Target, the HTH-type transcriptional repressor NicR from Micrococcales (the sequence may be one domain of it): MFPVSEPADRAPGCPALGATGLPALADLANLVRSTIGAVADRHDLTPSQGQLLCVLIDGPLRMADLARRLGVEKAALTGLVDRVERRSLVERRPVPGDRRSVDVVLTDAGSSAVDMFHADVAQALDALLSGLTDDERSVFQRITETVIAGHRAPDGASATGTIDPAIASSRP
Starting binder, a 71-residue minibinder: SAREDRMMAEMLYFLFRRHYRKLRERAREAGGEEREALLREAREYYRAYSALGYALVPGKSLEEIERILRV

Structures and outcomes here are all computed, so the effects on binding described below could differ from what an experiment would show.

The site on the target is mostly helical. It mixes nonpolar side chains (I36, P47, C54, V55, I57, L70, V114, F117, V121, L125) with polar and charged ones (R33, Q51, R69, D115, H118, Q141, E145). Loop residues, including D58, R152 and A153, line its edges. The binder has three helices, and its helix 1 makes most of the contacts. In the starting model, binder M7, M8, M11, F14 and L15 pack along the target's helices, while D5, E10, R17, R18, R21 and K22 form salt bridges with target residues. Helix 2 adds contacts through Y45, Y46, R47 and Y54. The running best begins as this starting design.

## F14D with R70H

F14, on helix 1, packs on the target's C54, V55 and R69. R70, in the binder's C-terminal tail, packs on the target's D58. This variant replaces both.

Per the model, F14D with R70H probably lowers affinity for the target by a large margin, so neither replacement is kept. The model finds no reliable placement for the variant, which leaves no new contacts to read. A likely factor is the charge that D14 brings to a spot beside C54 and V55, but R70H may contribute too.

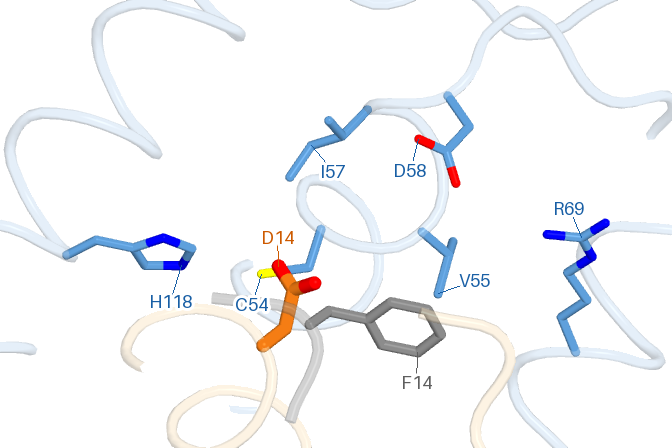
Close-up of F14D, with the old side chain in gray, the new one in orange and the target's C54, V55, I57, D58, R69 and H118 in blue. The close-ups each come from a single predicted structure, whose polar contacts are dashed; the discussion ignores those that don't recur across predictions.

## M7Q

M7 lies near the start of helix 1 and packs on the target's P47, S48 and Q51. The replacement is a side chain of similar length that is polar instead of nonpolar.

Once the M7Q variant is considered, binding of the binder to the target is expected to increase relative to the running best. M7Q is carried forward. Q7 still packs on P47 and Q51, and now hydrogen-bonds to S48 and Q51. The likely reason is that an amide suits these two polar neighbors better than a thioether does. Elsewhere, binder E44 gains a hydrogen bond to the target's Q141.

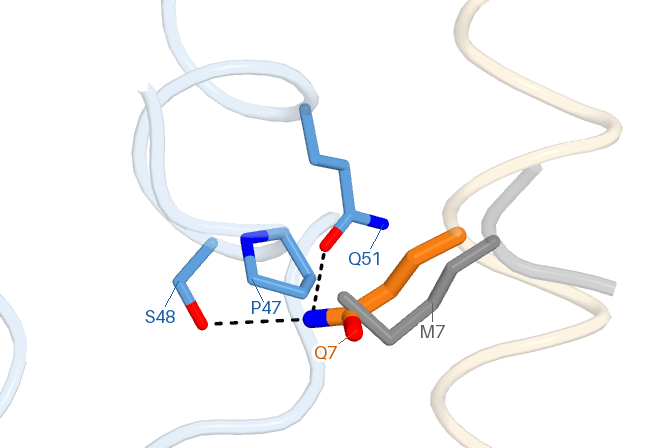
Close-up of M7Q beside the target's P47, S48 and Q51.

## E10D

E10, one helical turn after position 7, hydrogen-bonds to the target's Q51 and forms a salt bridge with the target's R69. The replacement keeps the negative charge on a shorter side chain.

Against the target, the E10D form is predicted to perform about on a par with the running best, which stays as it is. D10 keeps both the hydrogen bond and the salt bridge, which probably explains the small effect. Binder Y54 gains packing on A153, and the E44 bond to Q141 disappears.

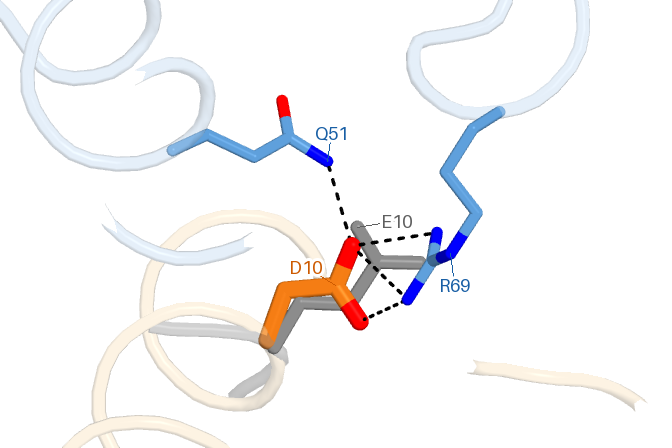
Close-up of E10D beside the target's Q51 and R69.

## E10Y

The same residue, E10, is replaced again, this time by a large aromatic side chain with no charge. The contacts at stake are again those with the target's Q51 and R69.

With E10Y, binding is predicted to weaken greatly, and the running best is unchanged. Y10 packs on Q51 but has no salt bridge with R69. The backbones of binder R70 and V71 pick up hydrogen bonds to R69, yet these do not make up the difference. The lost charge pairing is the likely cause, though the larger ring may also fit poorly.

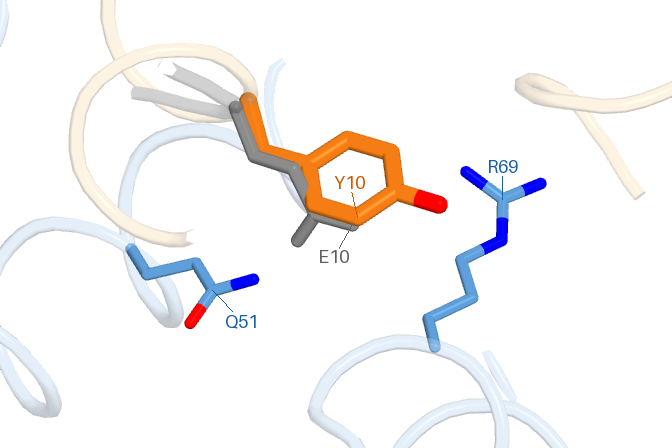
Close-up of E10Y beside the target's Q51 and R69.

## Q7S

Q7, already part of the running best, packs on the target's P47 and Q51 and hydrogen-bonds to S48 and Q51. Serine is also polar, but much shorter.

Due to Q7S, the interaction is expected to be severely undermined, so Q7 stays. S7 retains a hydrogen bond to Q51 but loses the one to S48 and the packing on P47. Serine is probably too short to serve all three neighbors. The E44 bond to Q141 is lost as well, as it was in the level E10D variant, so that loss alone is a weak explanation.

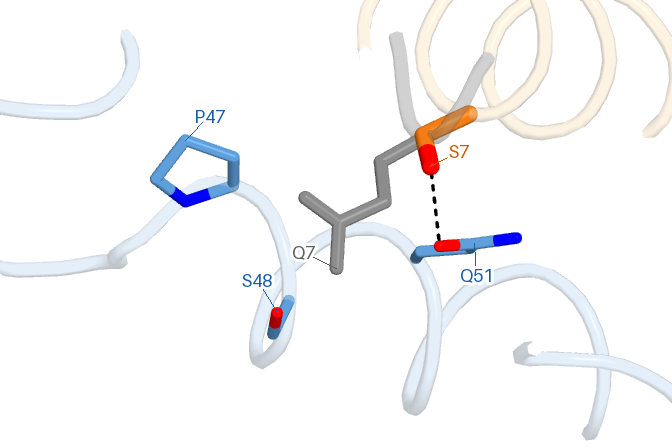
Close-up of Q7S beside the target's P47, S48 and Q51.

## F14L with Y54R

In the running best, F14 packs on the target's C54 and V55. Y54, on helix 2, packs on the target's R152 and hydrogen-bonds to the backbone of A157. Here F14 becomes a smaller nonpolar residue and Y54 a positively charged one.

Per the model, F14L with Y54R probably lowers affinity for the target by a large margin, and neither is adopted. L14 still packs on C54 and V55. R54 still packs on R152, but it now sets one positive charge near another, and the binder's pose shifts. Like charges make Y54R the more suspect half, though this variant cannot separate the two.

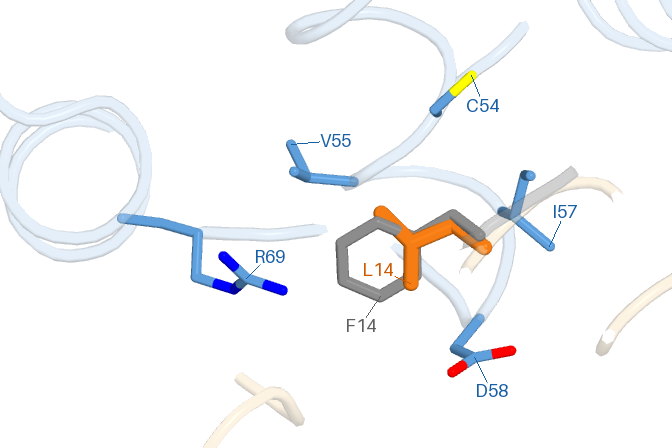
Close-up of F14L beside the target's C54, V55, I57, D58 and R69.

## Y54R with S61L

Y54R returns, now with a replacement at S61, a loop residue with no steady contact to the target. Y54 again starts from its packing on R152 and its hydrogen bond to the backbone of A157.

Once the Y54R with S61L variant is considered, binding of the binder to the target is expected to decrease relative to the running best, which stands. R54 again sits close to R152, and L61 finds no steady contact. The pose shifts, and contacts from binder R47, L69 and R70 to the target's E145, R69 and D58 are lost. Repulsion between R54 and R152 is a plausible reason, but S61L is not ruled out.

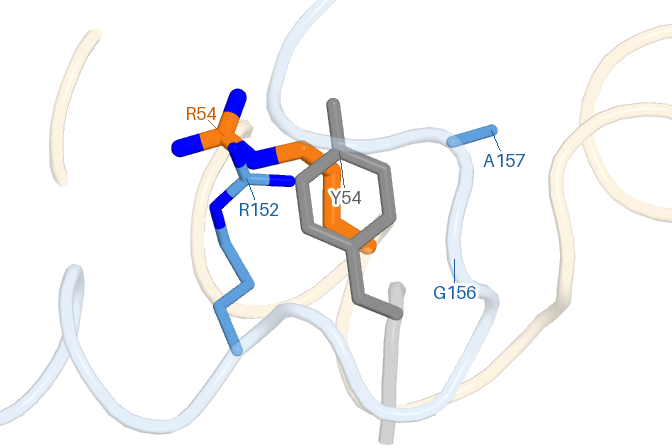
Close-up of Y54R beside the target's R152, G156 and A157.

## E44S

E44, on helix 2, hydrogen-bonds to the target's Q141. The replacement is short and uncharged.

Against the target, the E44S form is predicted to perform about on a par with the running best, and E44 is retained. S44 makes no steady contact with the target, and the hydrogen bond from binder R3 to the backbone of G71 also goes. Binder L39 and V71 gain some packing, on A166 and L61. The E44 bond probably contributes little.

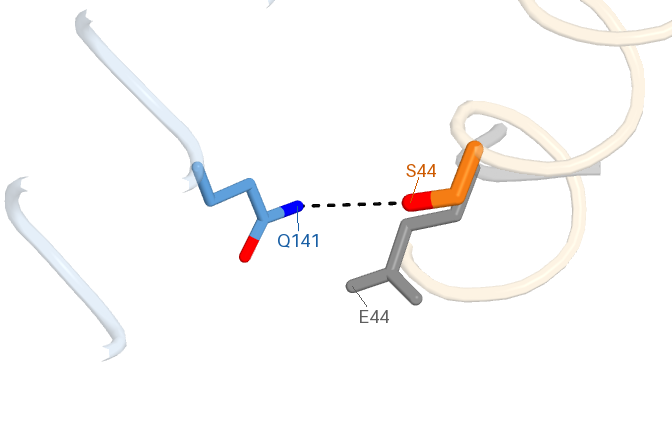
Close-up of E44S beside the target's Q141.

## A42D with V71I

A42, on helix 2, has no steady contact with the target. V71, the binder's last residue, only grazes the target's D65, R68 and R69. One replacement adds a negative charge, and the other slightly enlarges a nonpolar side chain.

With A42D and V71I together, binding is predicted to weaken, and both are dropped. D42 still touches nothing steadily, while the backbone of I71 gains a hydrogen bond to R69. The pose shifts, and the R3 and E44 bonds are lost, but E44S loses the same two and stays level. The contacts do not explain this result.

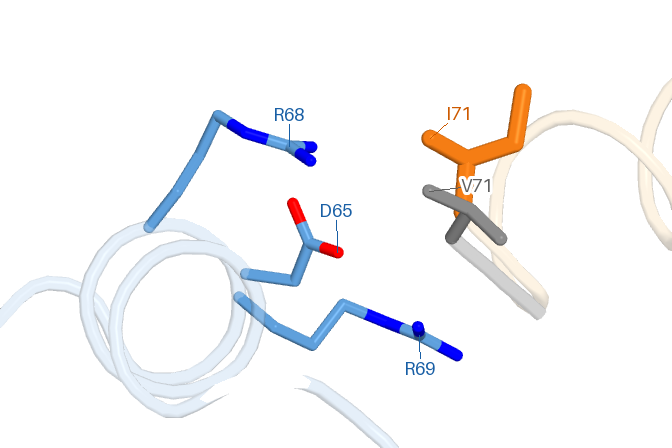
Close-up of V71I beside the target's D65, R68 and R69.

## E10D with F14L

Two earlier replacements now appear together. E10 holds the target's Q51 and R69, and F14 packs on C54 and V55.

Due to E10D with F14L, the interaction is predicted to be reinforced, and both replacements are carried forward. D10 keeps its hydrogen bond and salt bridge, and L14 keeps its two packing partners. Binder E4 gains packing on P47, while contacts from R3 and R70 are lost. Since E10D alone was level, F14L may supply the gain, perhaps through a better fit of its smaller side chain. F14L has not been tested alone, so the pair may matter.

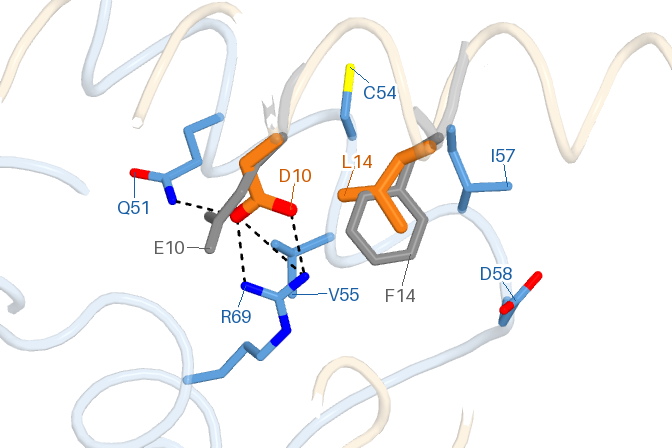
Close-up of F14L and E10D beside the target's Q51, C54, V55, I57, D58 and R69.

## Y20N

Y20, further along helix 1, hydrogen-bonds to the target's D164 and packs on D164 and I167. The replacement is smaller and has no aromatic ring.

Per the model, Y20N probably lowers affinity for the target, so Y20 remains. N20 makes no steady contact with the target, and binder R47 loses its packing on E145. The likely reason is that asparagine is too small to replace what the tyrosine provided.

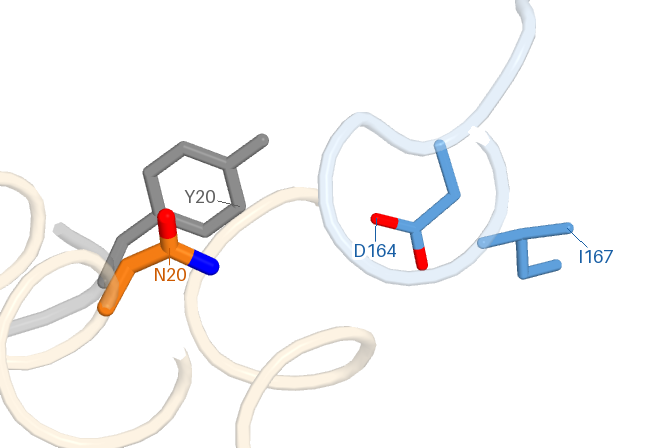
Close-up of Y20N beside the target's D164 and I167.

## D10N

D10, now in the running best, hydrogen-bonds to the target's Q51 and forms a salt bridge with R69. Asparagine is nearly the same size but neutral.

Once the D10N variant is considered, binding of the binder to the target is expected to decrease sharply relative to the running best, and D10 stays. N10 has only slight contact with Q51 and no salt bridge with R69. With size almost constant, the missing negative charge is the likely cause.

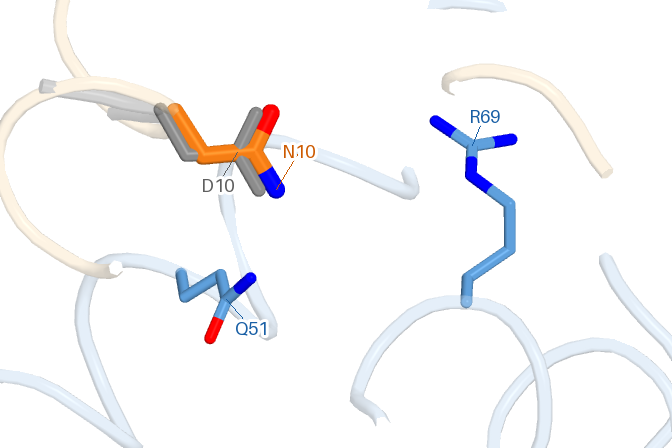
Close-up of D10N beside the target's Q51 and R69.

## M11W

M11, in the middle of helix 1's contact face, packs on the target's G50, C54 and F117. The replacement is much bulkier and aromatic.

Against the target, the M11W form is predicted to perform far worse than the running best, which keeps M11. W11 reaches more residues, packing on A40, T46, P47, G50, Q51 and F117, but it loses C54. More contacts do not mean better binding here. The indole is probably too large for the space that methionine fills.

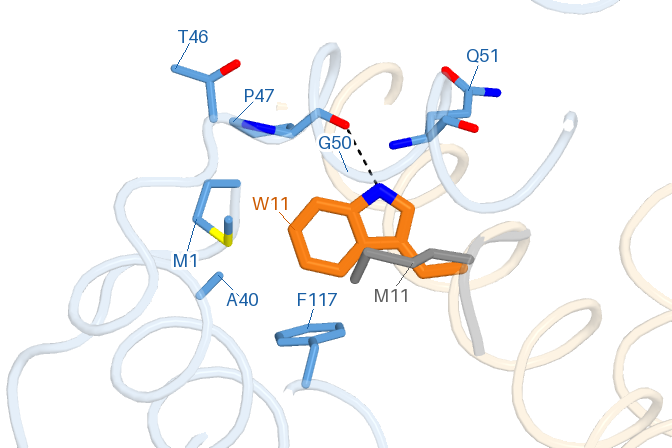
Close-up of M11W beside the target's M1, A40, T46, P47, G50, Q51 and F117.

## R18M

R18, on helix 1, packs on the target's I57, hydrogen-bonds to S111 and forms a salt bridge with D115. Methionine is also long and flexible, but uncharged.

With R18M, binding is predicted to improve, and the replacement is carried forward. M18 gives up both polar contacts and packs on I57, V114 and H118. A nonpolar side chain probably suits I57 and V114 better, enough to outweigh the lost salt bridge. The R47 packing on E145 is also lost, evidently without much cost.

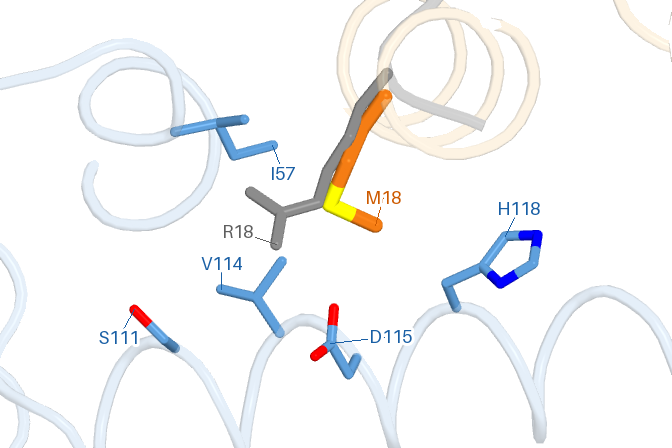
Close-up of R18M beside the target's I57, S111, V114, D115 and H118.

## D10E with L15I

D10 holds the target's Q51 and R69. L15, on helix 1, packs on C54, F117 and H118. One replacement lengthens the acid, and the other changes the shape of a nonpolar side chain without changing its size.

Due to D10E with L15I, the interaction is expected to be severely undermined, and neither replacement is kept. The model gives no dependable placement, so the contacts cannot explain the loss. Glutamate and aspartate were level at position 10 in an earlier background, which casts some suspicion on L15I, but the two remain unseparated.

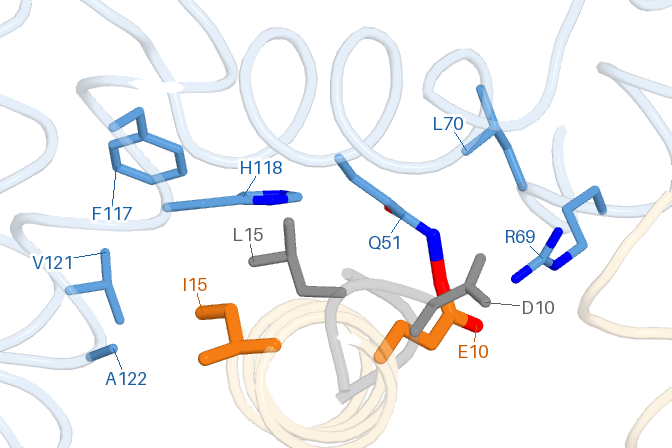
Close-up of L15I and D10E beside the target's Q51, R69, L70, F117, H118, V121 and A122.

## D10K with E63N

D10 is replaced once more, this time by a positively charged residue. E63, on helix 3, has no steady contact with the target and becomes a neutral residue.

Per the model, D10K with E63N probably lowers affinity for the target by a large margin, and the running best stands. Again no reliable placement emerges. Lysine would face the target's R69 with a like charge, the likeliest reason, although E63N is not cleared.

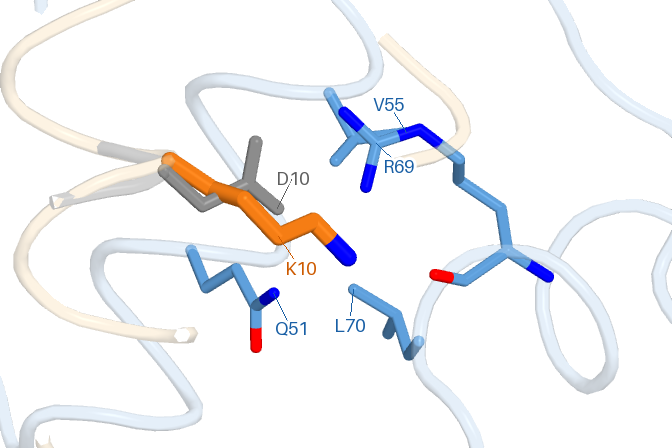
Close-up of D10K, laid onto the earlier design's pose, beside the target's Q51, V55, R69 and L70.

## The best design

The overall best is the starting design with M7Q, E10D, F14L and R18M, and it is predicted to bind far better than the start.

Best binder sequence: SAREDRQMADMLYLLFRMHYRKLRERAREAGGEEREALLREAREYYRAYSALGYALVPGKSLEEIERILRV

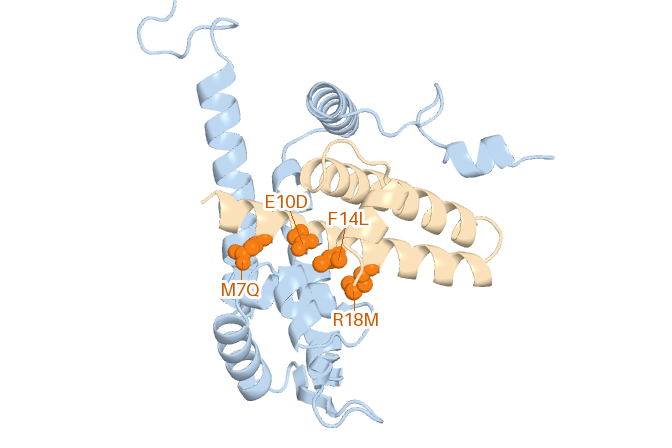
The whole complex, with the target in pale blue, the binder in pale orange and the side chains that differ from the start as orange spheres.

## What this target wants from a binder

The predictions favor a binder whose first helix carries the interface. Position 10 has the clearest requirement: a negative charge for the target's R69, with Q51 in reach. Aspartate and glutamate are level in the one clean comparison, while tyrosine and asparagine are each much worse. Lysine also fails, though alongside another replacement.

Position 7 favors a polar side chain long enough to reach P47, S48 and Q51. Glutamine is predicted to beat both methionine and serine. Position 11 favors methionine over bulky tryptophan, beside G50, C54 and F117.

Position 14 favors a nonpolar residue against C54 and V55. Leucine looks suitable, but its gain came together with E10D, and the poor result for aspartate came with R70H. Leucine at position 15 is best left alone, on weaker evidence. Position 18 favors methionine near I57 and V114, even at the cost of a salt bridge with D115.

On helix 2, tyrosine at position 54 is the safer choice beside R152, since both variants with arginine there are predicted to be worse, each with a second replacement. Y20 is worth keeping, although its contact with D164 is not among the steady ones in the best design's model. The E44 bond to Q141 appears dispensable.

The things to avoid are losing the acid opposite R69, adding positive charge near R69 or R152, and judging a replacement by how many residues it touches.